# Reading side-chain swaps in an antibody against a MIP18 family-like domain

The surface this antibody Fv covers on its target, a MIP18 family-like domain-containing protein from the Bacteroidota/Chlorobiota group, is mostly loops bordered by helices. It mixes exposed prolines and other hydrophobic residues with charged ones. All structures and outcomes here are unverified predictions from a structural model, not measurements.

Target sequence: MAKIDQLNETEQDILEIIKTVPDPEVSVNIVDLGLIYEVDHNEEDKQIHVIMTLSARGCPVGDTILQHVQTVVSNMYPGFHVDVDLVWEPQWTPELITEDGRAQLDGGF

Starting antibody: VH: QVQLQQSGPRLVRPSQTLSLTCAISGDSVNSKVIIVSWIRQSPSRGLEWLGRTIIAWDVNNYYAVSVKSRITVNPDTSRNQFTLQLNSVTPEDTALYYCAREIFRFLTREYFSYWGQGTLVTVSS VL: QSALTQPASVSGSPGQSITISCTGTSSNIGNLDVVSWYQQHPDKAPKVLLYDVSKRPSGVSSRFSGSKSGNTASLTISGLQAEDQADYHCSSDAEFNIWVFGGGTKLTVL

HC and LC mark the antibody's heavy and light chains, each numbered sequentially. Residues without either label belong to the target.

## 1. HC R109Q

In the starting design, HC Arg109 of CDR-H3 rests against target Ala56. The predicted call on glutamine: it enhances binding, so this candidate becomes the current lead.

HC Gln109 hydrogen-bonds to the Ser55 backbone, and HC Phe106 gains a backbone hydrogen bond to Glu25. The shorter, neutral amide probably fits this loop better.

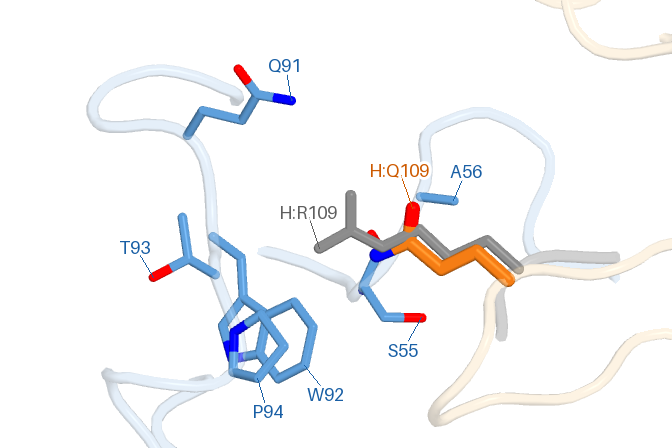
HC R109Q, with the old side chain gray, the new one orange, and target residues including Ser55, Ala56 and Trp92 blue. In every panel, a dashed line is a polar contact in that particular model; the text follows the consensus of the predictions, so the two can differ.

## 2. HC F106V

HC Phe106 sits among target Asp23, Val26, Leu33, Ser55 and Trp92. Introduced into the current lead, valine produces a large loss in predicted binding.

No reliable bound arrangement emerges. Valine is presumably too small to fill the largely hydrophobic pocket that the ring occupies.

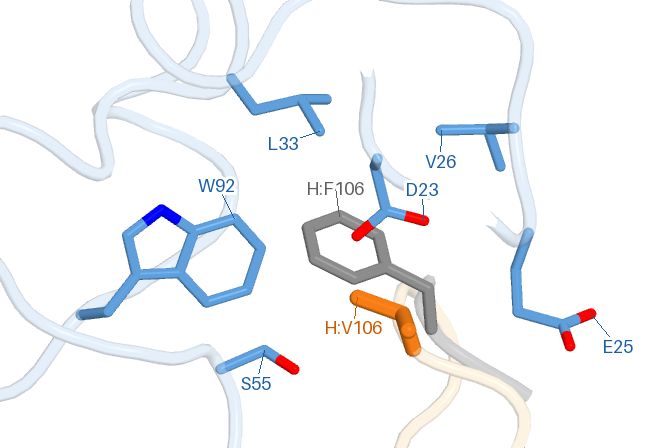
HC F106V with target Asp23, Val26, Leu33, Ser55 and Trp92.

## 3. HC I35V/F104D and LC F96E

HC Ile35 touches target Pro60, HC Phe104 covers Ala56, Cys59 and Pro60, and LC Phe96 has no consistent partner. The binder with these swaps is expected to fall far short of the current lead.

Its placement is uncertain. Losing hydrophobic cover on Pro60 could hurt, as could adding acids near an acidic surface, but the swaps cannot be judged separately.

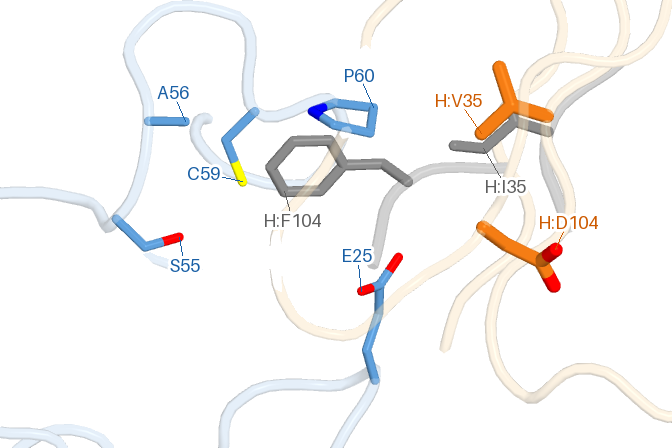
HC I35V/F104D with target Ala56, Cys59 and Pro60.

## 4. HC I54V and LC N31D/F96R

HC Ile54 leans on target Pro60, LC Asn31 makes a backbone hydrogen bond to Arg57, and LC Phe96 still lacks a steady contact. The predicted call: greatly enhanced binding, and all three swaps carry forward.

LC Arg96 forms a salt bridge with Asp63, while HC Tyr62 and HC Asp58 gain hydrogen bonds to Asp63 and Thr64, respectively. HC Val54 and LC Asp31 only graze the target, and CDR-H3 gives up contacts with Cys59 and Asp23. The polar network on the helix plausibly explains the gain, though no swap is isolated here.

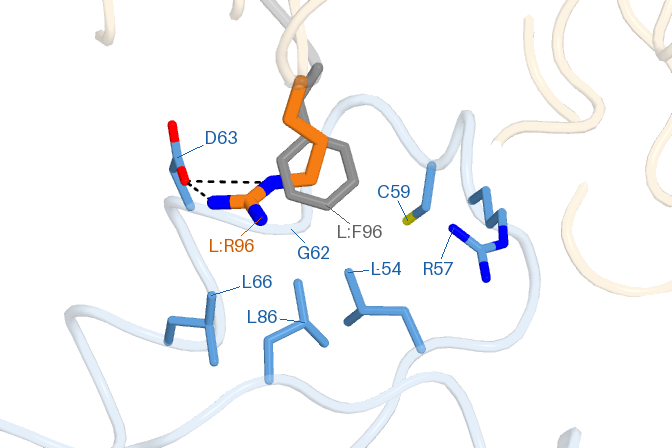
LC F96R with target Gly62, Asp63, Leu66 and Leu86.

## 5. LC D93L

LC Asp93 in CDR-L3 just brushes target Gly58. Placed in the current lead, leucine produces a gain in modelled binding and is kept.

It only skims Arg57, while LC Asn97 trades its Pro60 contacts for a hydrogen bond to Asp63. The benefit may be indirect, through a resettled loop or the removal of a negative charge.

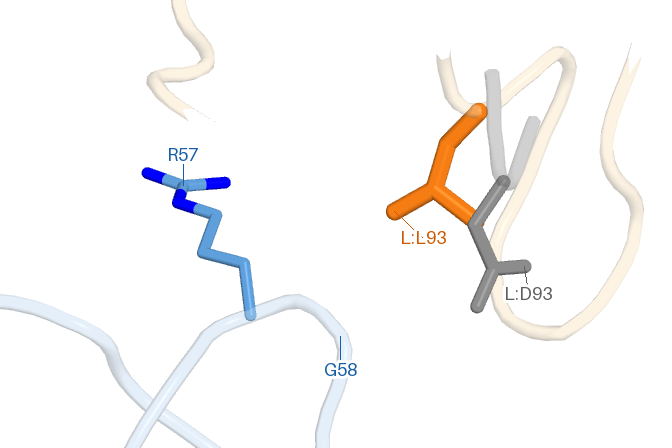
LC D93L with target Arg57 and Gly58.

## 6. HC F104L

HC Phe104 now lies against target Pro60. The binder with leucine here is predicted to underperform the current lead.

Leucine reaches Pro60 and Val61, and its neighbours shift: HC Leu107 moves from Leu105 to Trp92, HC Gln109 meets Ala56, and HC Glu110 meets Pro60. These contacts do not explain the loss, although an aromatic face may suit proline better.

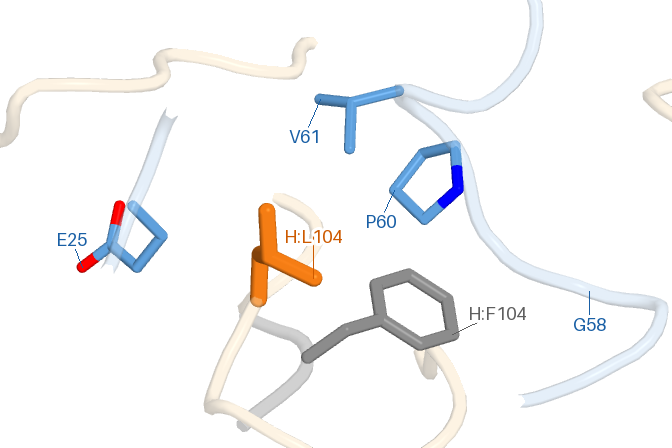
HC F104L with target Pro60 and Val61.

## 7. HC D58S/L107F and LC D31G

HC Asp58 contacts and hydrogen-bonds to target Thr64, HC Leu107 touches Leu105, and LC Asp31 grazes Arg57. The computed call on this trio: sharply reduced binding.

HC Ser58 keeps only the hydrogen bond, HC Phe107 turns to Trp92 and Ile97, and LC Gly31 stays marginal. Other heavy-chain aromatics gain contacts, so the cause is unclear.

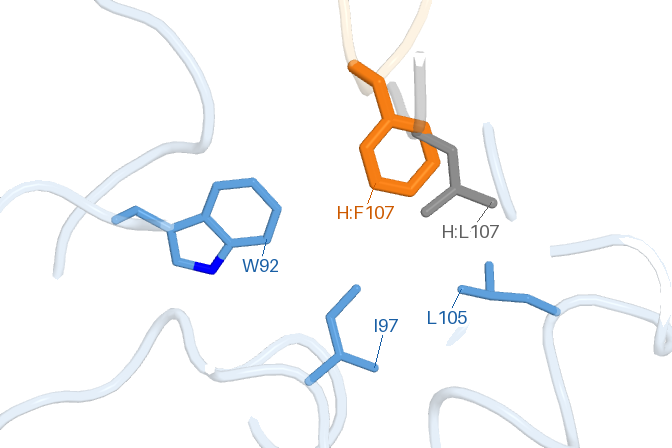
HC L107F with target Trp92, Ile97 and Leu105.

## 8. HC K32R

HC Lys32 in CDR-H1 hydrogen-bonds to target Ser27. Introduced into the current lead, arginine produces essentially no net change in predicted binding, so lysine stays.

Arginine keeps that bond and adds one to the Glu25 backbone. Either long, basic side chain seems adequate.

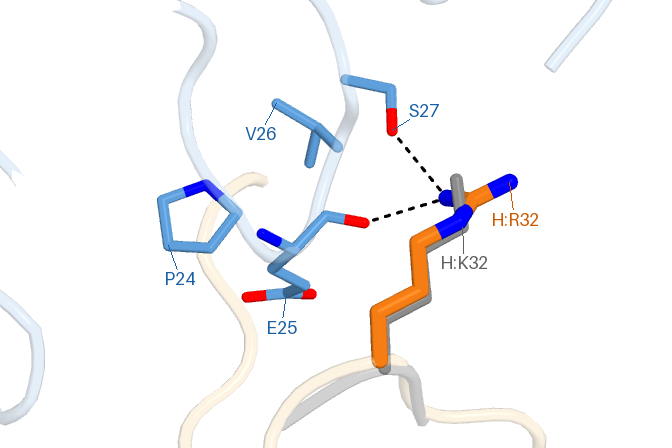
HC K32R with target Glu25 and Ser27.

## 9. LC R96K

LC Arg96 pairs with target Asp63 and also rests on Leu86. The binder with lysine is expected to bind less well than the current lead.

The salt bridge survives, but the Leu86 contact goes. Charge alone seems insufficient, and arginine's broad, flat tip probably adds useful packing.

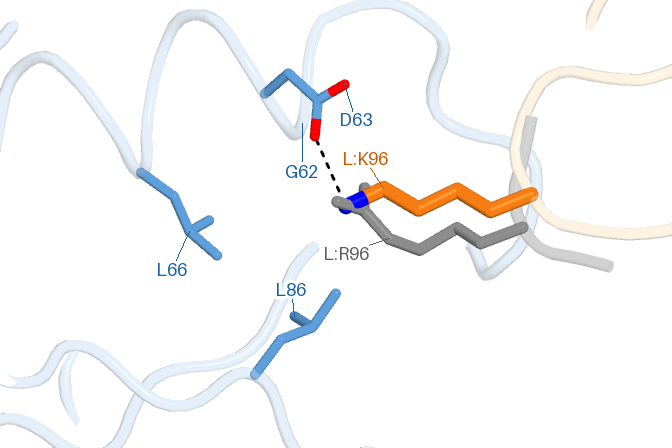
LC R96K with target Asp63 and Leu86.

## 10. LC D31Y

LC Asp31 in CDR-L1 makes only glancing contact with target Arg57. The predicted call on tyrosine: much weaker binding.

Tyrosine finds no stable partner, and LC Arg96 loses both Asp63 and Leu86. A bulky ring at the rim may shift the light chain enough to break contacts elsewhere.

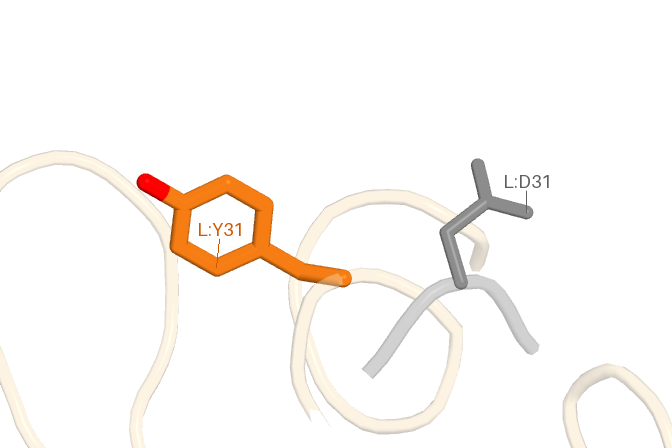
LC D31Y, with the old binder laid onto the new pose and no target residue close enough to draw.

## 11. HC V33N/V54G and LC L93A

HC Val33 nestles against target Pro24, Glu25 and Val61, HC Val54 sits on Pro60, and LC Leu93 skims Arg57. Together in the current lead, these swaps produce a large loss in computed binding.

The complex cannot be modelled with confidence. Each swap removes hydrophobic surface, which is a likely shared cause.

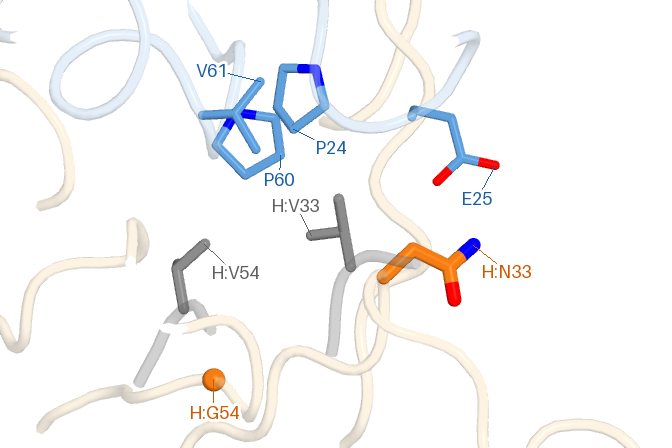
HC V33N/V54G laid onto the earlier design's pose, with target Pro24, Glu25, Pro60 and Val61.

## 12. HC S31D

HC Ser31 in CDR-H1 has no lasting target contact. The binder with aspartate roughly matches the current lead in predicted binding, and serine is retained.

Aspartate finds no partner either, suggesting that this position lies outside the working interface.

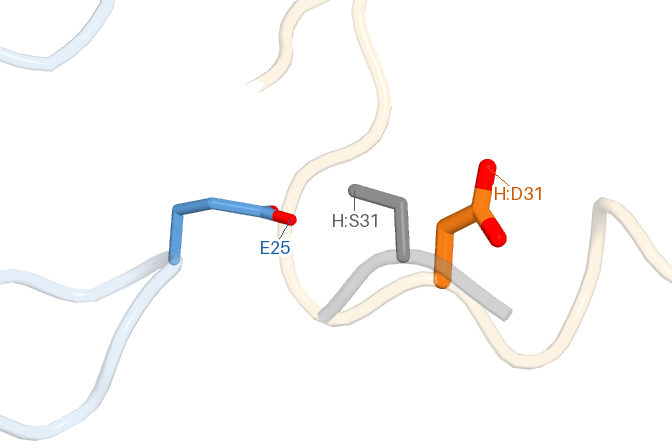
HC S31D with target Glu25.

## 13. HC N60Y

HC Asn60 in CDR-H2 hydrogen-bonds to target Thr64. The modelled call on tyrosine: greatly reduced binding.

The ring lies over Asp63 and Thr64 and bonds to the Asp63 backbone instead. In CDR-H3, HC Phe106 loses Ser55 and HC Leu107 exchanges Leu105 for Trp92. The added bulk probably disturbs how the antibody sits.

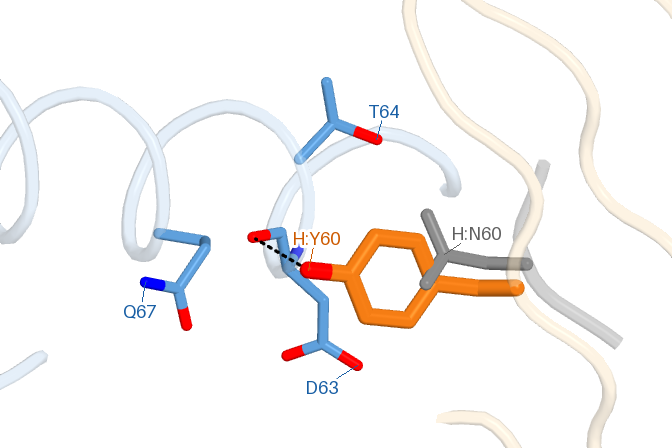
HC N60Y with target Asp63, Thr64 and Gln67.

## 14. LC L93Y

LC Leu93 lightly touches target Arg57. Introduced into the current lead, tyrosine produces a loss in predicted binding.

It makes no steady contact, and LC Asn97 loses its bond to Asp63. That bond appears with leucine but with neither aspartate nor tyrosine, so this position may help shape CDR-L3.

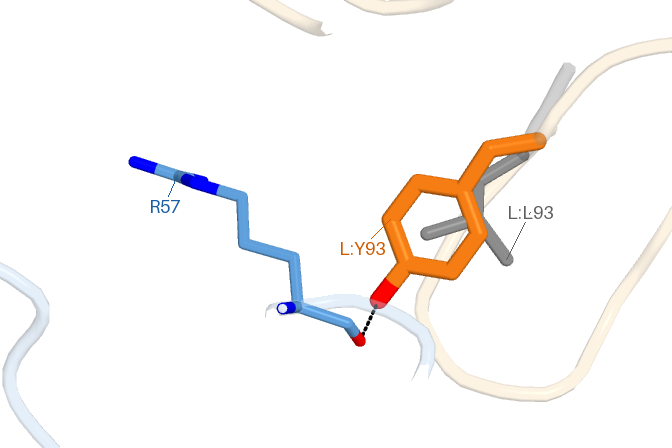
LC L93Y with target Arg57.

## 15. HC D58Q/N60Q/F106S

HC Asp58 and HC Asn60 both hydrogen-bond to target Thr64, while HC Phe106 fits against Val26, Leu33, Ser55 and Trp92. The binder with these swaps is predicted to trail the current lead by a wide margin.

Both Thr64 bonds disappear as the glutamines reach toward Gln67, and HC Trp57 slides from Pro22, Pro24 and Thr64 to Gln67 and Thr71. HC Ser106 bonds to Glu25 and Ser55, probably a poor substitute for the ring, though any of the swaps could contribute.

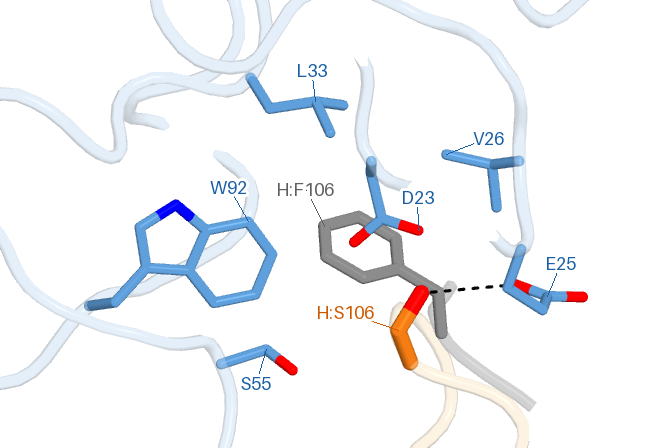
HC F106S with target Glu25, Val26, Leu33, Ser55 and Trp92.

## The overall lead and what the target wants

Candidate 5 ranks best, carrying HC I54V/R109Q and LC N31D/D93L/F96R. It is predicted to bind far better than the start, with a confidently modelled interface.

Final antibody: VH: QVQLQQSGPRLVRPSQTLSLTCAISGDSVNSKVIIVSWIRQSPSRGLEWLGRTVIAWDVNNYYAVSVKSRITVNPDTSRNQFTLQLNSVTPEDTALYYCAREIFRFLTQEYFSYWGQGTLVTVSS VL: QSALTQPASVSGSPGQSITISCTGTSSNIGDLDVVSWYQQHPDKAPKVLLYDVSKRPSGVSSRFSGSKSGNTASLTISGLQAEDQADYHCSSLAERNIWVFGGGTKLTVL

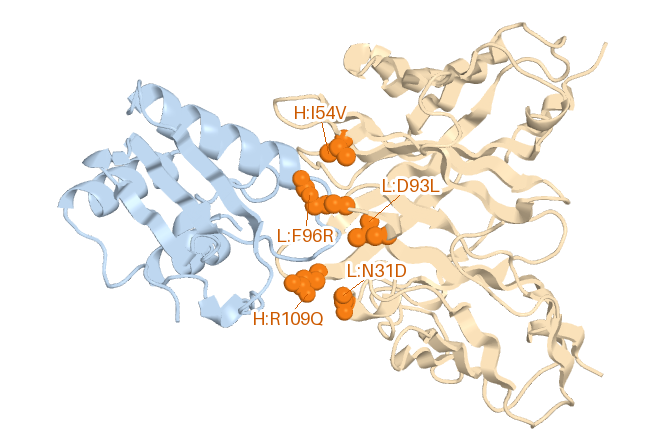
The final complex, with the target pale blue, the binder pale orange and side chains that differ from the start as orange spheres.

The predictions favor hydrophobic cover over the target's loops: an aromatic ring at HC 106 against Val26, Leu33 and Trp92, and another at HC 104 on Pro60. HC Val33, Ile35, Val54 and Trp57 complete the cover around target Pro24 and Pro60.

Around that core, they favor well-sized polar partners: arginine at LC 96 for Asp63 and Leu86, short hydrogen-bonding residues at HC 58 and HC 60 for Thr64, and glutamine at HC 109 for the Ser55 backbone. Leucine is preferred at LC 93, while HC 31 and HC 32 tolerate the swaps tried.

They argue against shrinking the hydrophobic core or making it polar, and against bulky tyrosine at HC 60, LC 31 or LC 93, where it appears to cost contacts elsewhere.